# Designing an antibody Fv against a DUF5071 domain

The target, whose residues carry no prefix here, is a DUF5071 domain-containing protein from Mesorhizobium: MIDLQSLLPRDKYDLDSIPLIVKAGYPAIAPILDELLDWTADGNWPVARPLADFFVTLGPPLIDPISQVLQGTDGTQKWHCINLIVQRLPTDILRGLEKDLRRLADYPSDDDRREEVDVEAREILLRLEPVQT

The starting Fv has heavy (H:) and light (L:) chains, each numbered sequentially: VH: QVQLVESGGGLVKPGGSLRLSCAASGFTFSNGSMSWVRQAPGKGLEWVGRIKSKAYGATTDYAAPVKGRFTFSRDDSKNTLYLQMSSLKTEDTALYYCTTRRVLGFWSYEKKEYWGQGTLVTVSS VL: DIQMTQSPSSLSASVGDRVTITCRASQSIYIRLNWYQQKPGKAPKFLIYAFFFLAGGVPSRFRGSGSGTDFTLTISSLQPEDFATYYCQQYRYGQYTFGQGTKVEIK

Every structure and binding outcome here is predicted, not measured.

## 1. L:p.Ile31Tyr

Does L:p.Ile31Tyr retain, exceed or fall short of the starting design's binding? It is predicted to fall short, so the start remains the working design. In CDR-L1, L:Ile31 nestles against Gly43, Trp79, His80 and Leu84. Tyrosine yields no reliable model of the complex and may be too large for this spot.

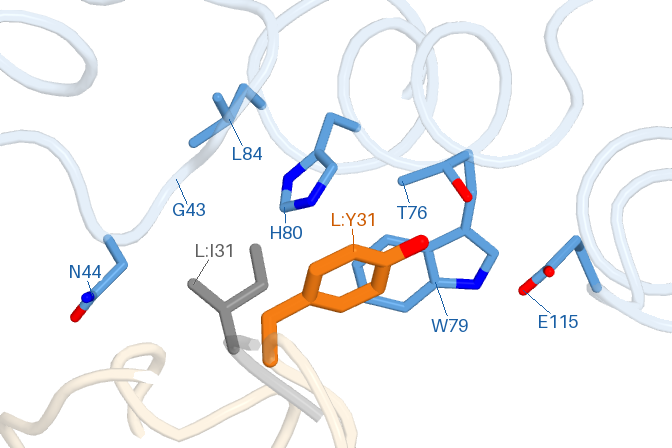
L:p.Ile31Tyr near Gly43, Trp79, His80 and Leu84, with the old side chain gray, the new one orange and target residues blue. Each close-up shows one of several predicted models, with close polar atoms joined by dashes; the discussion ignores those that don't recur across predictions.

## 2. L:p.Arg32Pro and L:p.Phe51Arg

Where does L:p.Arg32Pro with L:p.Phe51Arg belong: stronger, weaker or unchanged? Weaker, by prediction. L:Arg32 rests on Trp79 and holds Glu115 through a salt bridge and a backbone hydrogen bond, while L:Phe51 grazes Gly43. The variant cannot be placed with confidence; proline may distort CDR-L1, but either replacement could be responsible.

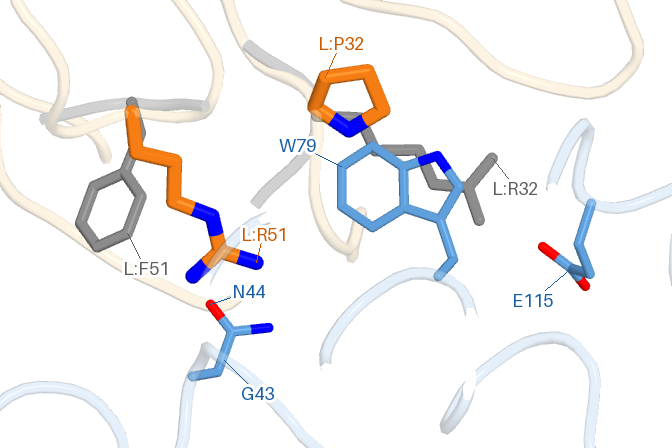
L:p.Arg32Pro and L:p.Phe51Arg, laid onto the earlier pose, near Gly43, Trp79 and Glu115.

## 3. H:p.Ala55Gln and L:p.Tyr30Trp

Say we introduce H:p.Ala55Gln and L:p.Tyr30Trp: gain, loss or no real change? A computed loss. H:Ala55 only brushes Arg122, whereas L:Tyr30 lies against Asp42, Thr76 and His80. Tryptophan's larger ring may fit poorly there, though the new pose is too uncertain to tell.

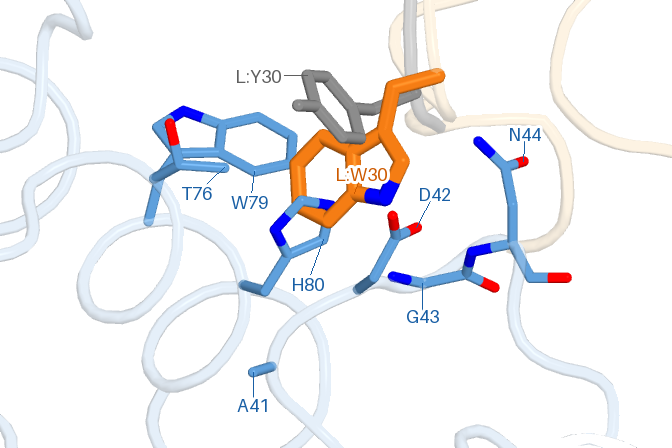
L:p.Tyr30Trp, laid onto the earlier pose, near Asp42, Thr76 and His80.

## 4. H:p.Arg102Tyr and L:p.Gly94Leu

Weaker or stronger: the binder with H:p.Arg102Tyr and L:p.Gly94Leu? Weaker in the model, with no dependable pose. H:Arg102 in CDR-H3 has no steady target partner and L:Gly94 in CDR-L3 scarcely reaches Glu116, so contacts do not explain the result.

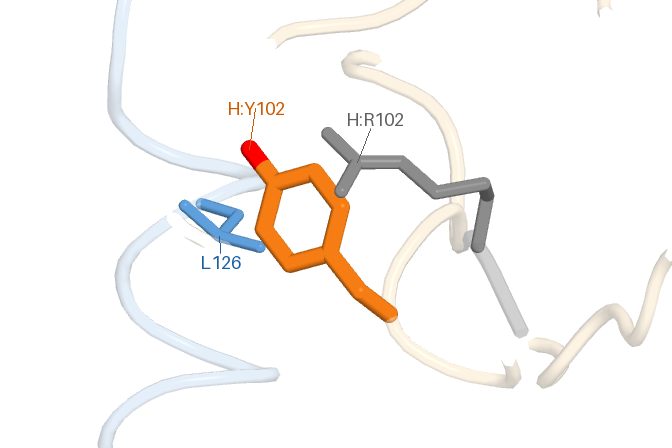
H:p.Arg102Tyr, laid onto the earlier pose, near Leu126.

## 5. H:p.Ala55Glu, H:p.Lys111Tyr and L:p.Tyr30Arg

Is it true that H:p.Ala55Glu, H:p.Lys111Tyr and L:p.Tyr30Arg leave binding unaffected? No, predicted binding drops. The variant, whose pose is unresolved, gives up the H:Lys111 salt bridge to Glu123 and the L:Tyr30 ring, while adding an acid near Arg122. Any of these could matter.

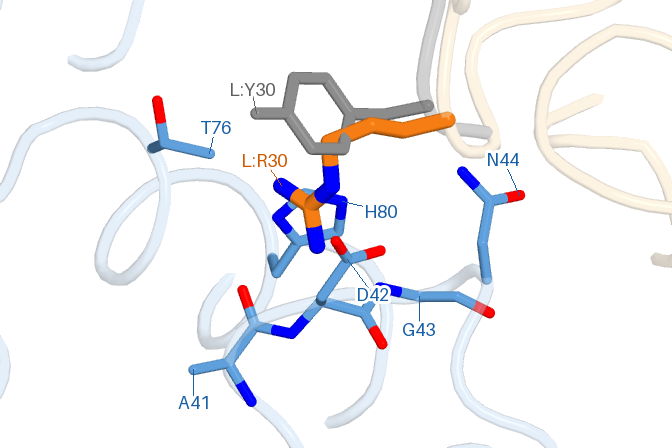
L:p.Tyr30Arg, laid onto the earlier pose, near Asp42, Thr76 and His80.

## 6. H:p.Ser53Thr and L:p.Arg32Lys

Do H:p.Ser53Thr and L:p.Arg32Lys leave affinity intact? No, modelled affinity drops, and no trustworthy pose emerges. H:Ser53 has no steady target contact. Lysine keeps the charge of L:Arg32, so a positive charge beside Glu115 is apparently not enough to carry this pair.

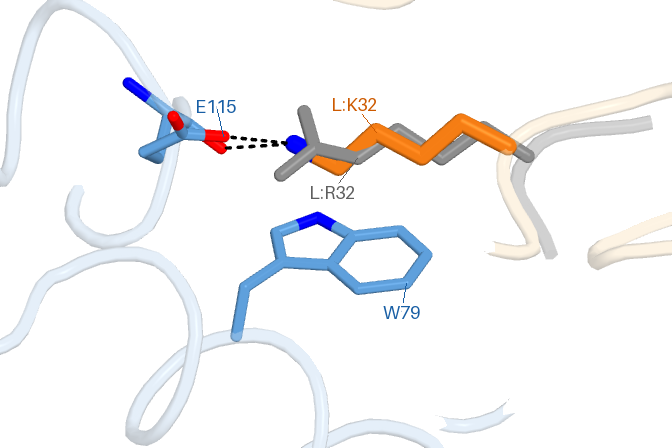
L:p.Arg32Lys beside Trp79 and Glu115.

## 7. L:p.Tyr91Phe

Does L:p.Tyr91Phe retain, exceed or fall short of the working design's binding? It is predicted to exceed it by far, and the variant becomes the working design. Both rings at this CDR-L3 position press against Trp79, and elsewhere L:Tyr49 gains a hydrogen bond to Asn83. Only a hydroxyl is removed, which suggests that a purely nonpolar ring sits better beside Trp79.

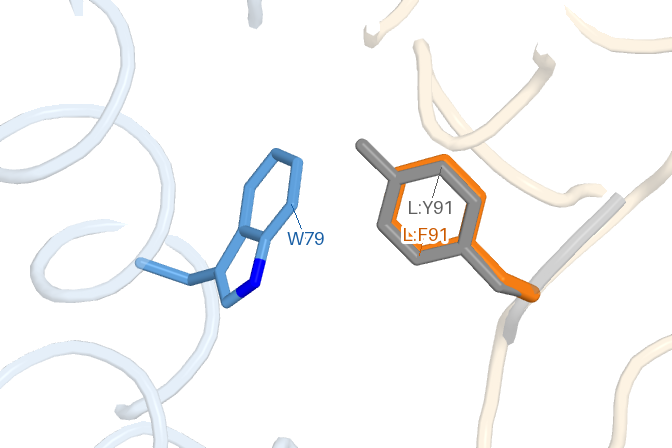
L:p.Tyr91Phe beside Trp79.

## 8. H:p.Tyr56Leu

Which bin takes H:p.Tyr56Leu: stronger, weaker or unchanged? Stronger, as computed, and it is kept. In CDR-H2, leucine gives up tyrosine's hydrogen bond to the Asp118 backbone, but still meets Asp118, Val119 and Arg122 and adds Ala105.

Elsewhere, H:Lys52 gains a salt bridge to Asp118, L:Tyr96 hydrogen-bonds to Glu116, and the acidic H:Asp61 no longer crowds that glutamate. These shifts may contribute, despite L:Phe53 leaving Arg88.

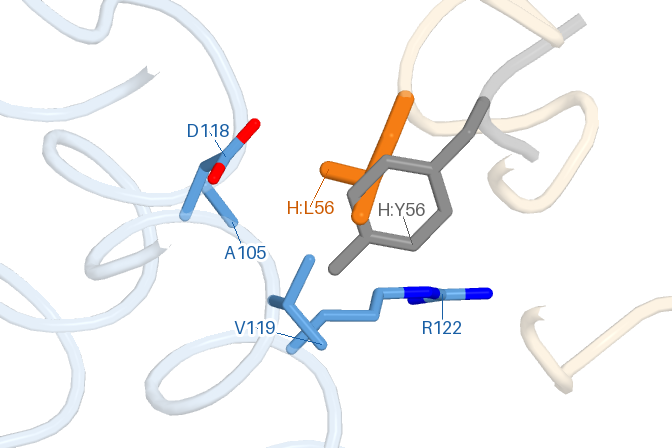
H:p.Tyr56Leu among Ala105, Asp118, Val119 and Arg122.

## 9. L:p.Phe52Trp and L:p.Arg92Leu

Suppose we add L:p.Phe52Trp and L:p.Arg92Leu: gain, loss or no real change? A predicted gain, and both carry forward. In CDR-L2, tryptophan covers Arg49 and Leu84 as phenylalanine does, perhaps more fully. L:Leu92 gives up a salt bridge and merely skims Glu115, so that bridge looks dispensable. Neither replacement can be credited alone.

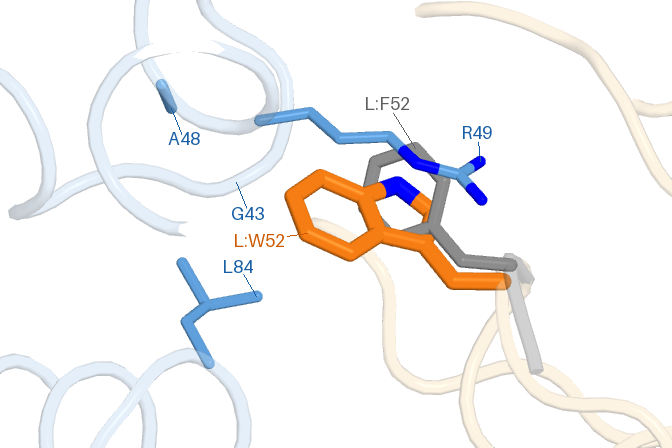
L:p.Phe52Trp near Arg49 and Leu84.

## 10. H:p.Ser33Ile and H:p.Trp107Pro

Weaker or stronger with H:p.Ser33Ile and H:p.Trp107Pro? Stronger in the model, and both join the working design. In CDR-H1, isoleucine makes a nonpolar contact with Val119, which serine hardly reaches. Neither H:Trp107 nor H:Pro107 steadily touches the target, though proline could reshape CDR-H3. Among other shifts, H:Ala55 settles on Arg122, L:Tyr93 hydrogen-bonds to Arg114, and H:Lys52 loses its Asp118 bridge. Either replacement could drive the gain.

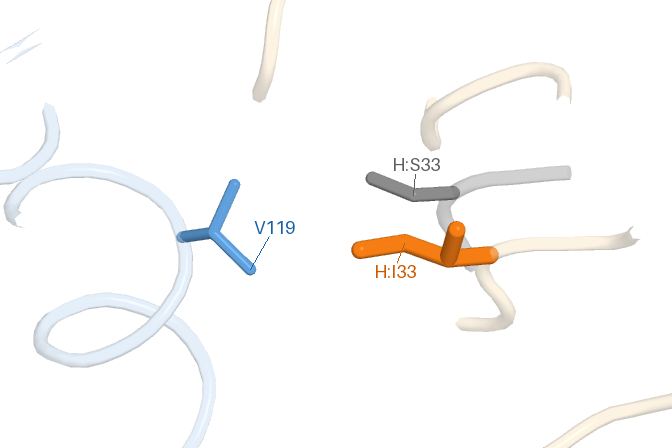
H:p.Ser33Ile beside Val119.

## 11. L:p.Arg32Met, L:p.Phe51Thr and L:p.Leu92Lys

Is binding unaffected by L:p.Arg32Met, L:p.Phe51Thr and L:p.Leu92Lys? No, it is predicted to rise, and all three are kept. Methionine stays on Trp79 without arginine's bonds to Glu115, hinting that packing matters more than charge here. The other two positions lack steady contacts before and after. H:Ile33 and H:Ala55 also lose their packing, so contacts do not readily explain the gain.

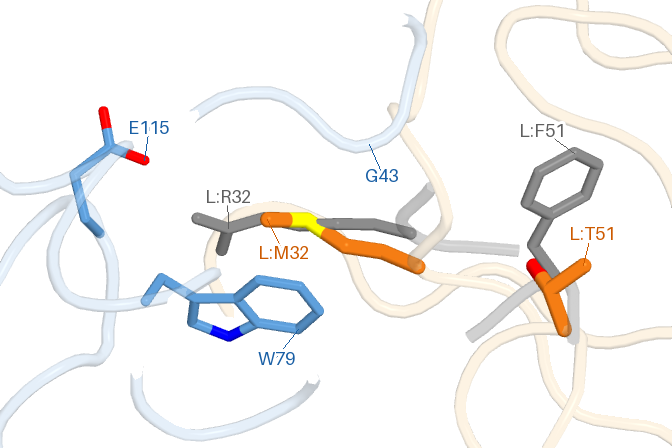
L:p.Arg32Met and L:p.Phe51Thr near Gly43, Trp79 and Glu115.

## 12. L:p.Tyr30Leu

Does L:p.Tyr30Leu leave affinity intact? No, computed affinity drops. Tyrosine lies across Asp42, Thr76 and His80, whereas leucine only grazes Asp42, Asn44 and His80, and L:Tyr93 loses Arg114. Leucine probably lacks the reach and flat face this patch favors.

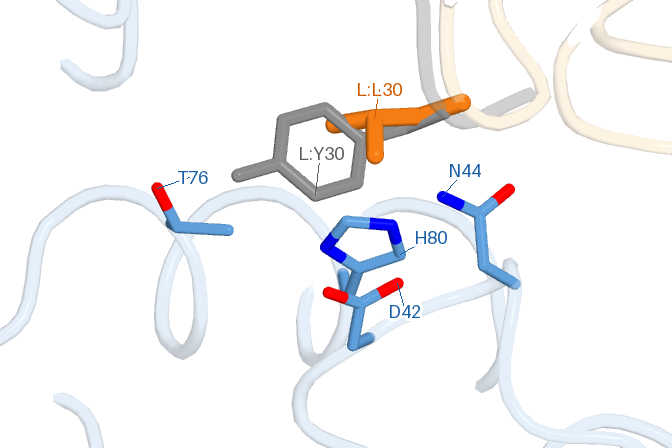
L:p.Tyr30Leu near Asp42, Asn44, Thr76 and His80.

## 13. H:p.Phe106Met, L:p.Tyr30Lys and L:p.Phe91Pro

Does a variant with H:p.Phe106Met, L:p.Tyr30Lys and L:p.Phe91Pro match, exceed or fall short of the working design? Its predicted binding falls far short, with no credible pose. H:Phe106 only skims Thr91, Arg127 and Val131, so removing the light-chain rings from His80 and Trp79 seems the likelier cause.

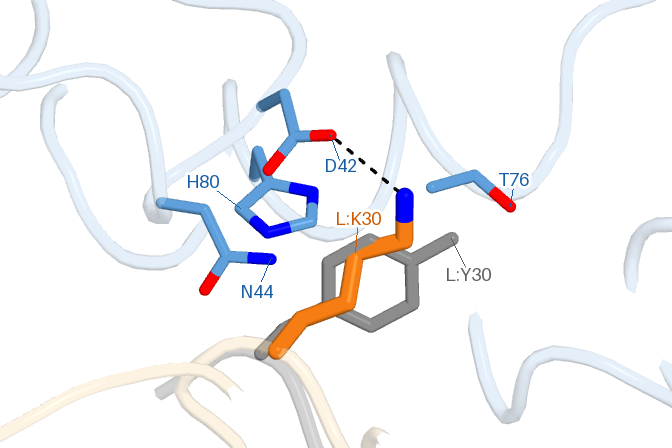
L:p.Tyr30Lys near Asp42, Thr76 and His80.

## 14. H:p.Phe27Lys and L:p.Tyr30His

How would you sort H:p.Phe27Lys with L:p.Tyr30His: stronger, weaker or unchanged? Weaker, by prediction. Histidine keeps His80 and hydrogen-bonds to Asp42, but no longer covers Thr76. H:Lys27 just reaches Thr133, where phenylalanine has no steady contact, and H:Lys52 leaves Val119. The new hydrogen bond may not repay the lost packing.

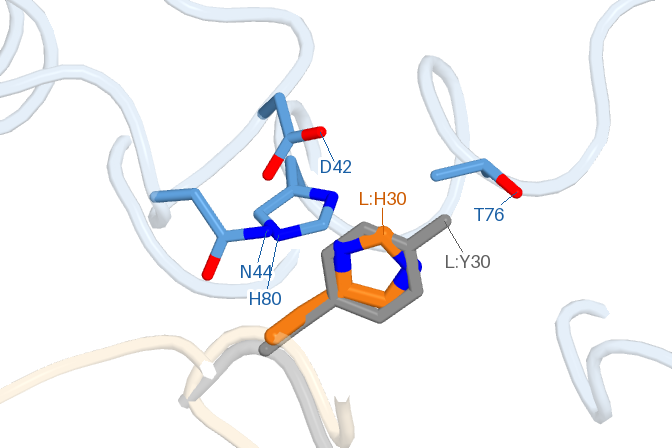
L:p.Tyr30His near Asp42, Thr76 and His80.

## 15. L:p.Tyr49Phe

Say we make L:p.Tyr49Phe: gain, loss or no real change? No real change is predicted, and tyrosine stays. This framework position loses hydrogen bonds to Asn83 and Glu120 but still leans on Asn83, so the hydroxyl appears to add little.

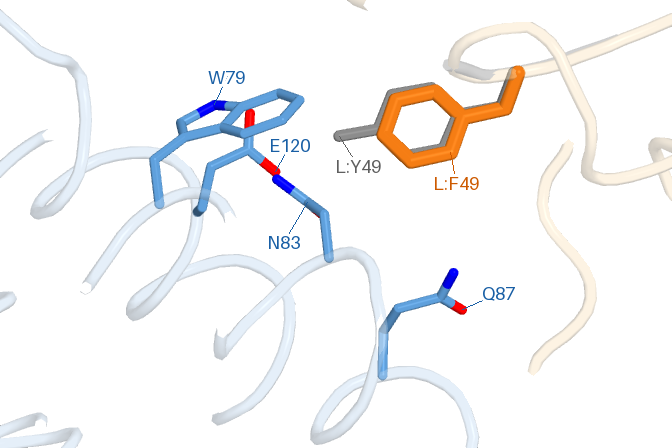
L:p.Tyr49Phe near Asn83 and Glu120.

## 16. H:p.Arg50Phe, H:p.Gly105Asp and L:p.Tyr30Leu

Weaker or stronger with H:p.Arg50Phe, H:p.Gly105Asp and L:p.Tyr30Leu? Far weaker in the model. The salt bridges from H:Arg50 and H:Lys52 to Glu116 vanish, H:Asp105 loses glycine's slight touch on Arg127 and Val131, and L:Leu30 keeps only His80. New bridges from H:Arg101 to Glu116 and H:Arg102 to Glu120 do not compensate. Since L:p.Tyr30Leu alone costs less, the heavy-chain pair probably adds harm.

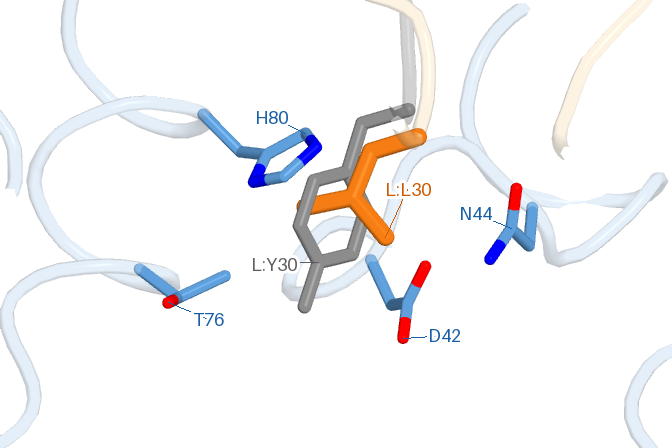
L:p.Tyr30Leu near Asp42, Thr76 and His80.

## 17. H:p.Leu104Phe and L:p.Ile31Leu

Is it true that H:p.Leu104Phe and L:p.Ile31Leu leave binding unaffected? No, it is expected to drop. H:Phe104 gains a contact with Arg127, but H:Val103 loses Glu123 and Arg127, and H:Tyr109 loses its hydrogen bond to Thr91. L:Leu31 keeps Gly43, Trp79 and Leu84 but misses His80. Either crowding in CDR-H3 or leucine's different branching could be responsible.

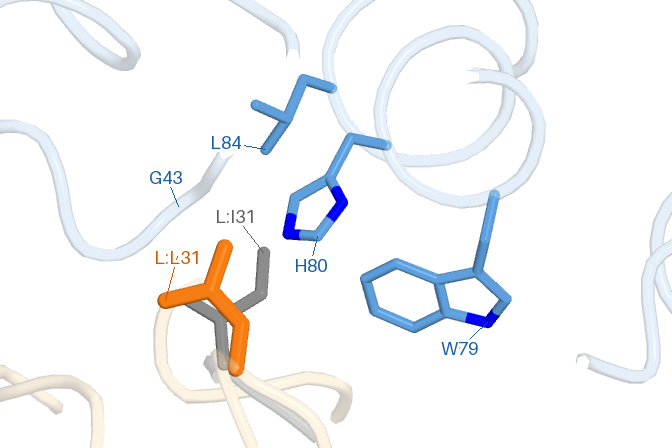
L:p.Ile31Leu among Gly43, Trp79, His80 and Leu84.

## What this target wants

The best design is variant 11, which accumulates the replacements of variants 7 through 11 and is predicted to bind far better than the start: VH: QVQLVESGGGLVKPGGSLRLSCAASGFTFSNGIMSWVRQAPGKGLEWVGRIKSKALGATTDYAAPVKGRFTFSRDDSKNTLYLQMSSLKTEDTALYYCTTRRVLGFPSYEKKEYWGQGTLVTVSS VL: DIQMTQSPSSLSASVGDRVTITCRASQSIYIMLNWYQQKPGKAPKFLIYATWFLAGGVPSRFRGSGSGTDFTLTISSLQPEDFATYYCQQFKYGQYTFGQGTKVEIK

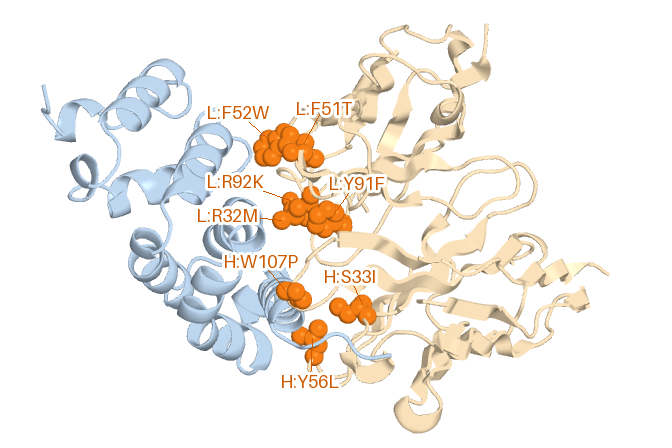
The final complex, with the target pale blue, the binder pale orange and changed side chains as orange spheres.

The predictions favor close, largely nonpolar packing around Trp79, His80 and Leu84. Phenylalanine at L:91 is the clearest gain, and tyrosine at L:30 and isoleucine at L:31 are worth preserving. L:Met32 and L:Trp52 suit the same patch, although each arrives with other replacements.

On the heavy chain, they favor leucine at H:56 against Asp118, Val119 and Arg122. Less directly, they support keeping positive charges at H:50 and H:52 for Glu116 and at H:111 for Glu123, with H:Val103 and H:Tyr109 against Arg127.

They argue against a hydroxyl at L:91, a bulky ring at L:31 and giving up L:Tyr30, since every variant that replaces it fares worse. Salt bridges to Glu115 and the L:Tyr49 hydroxyl appear optional.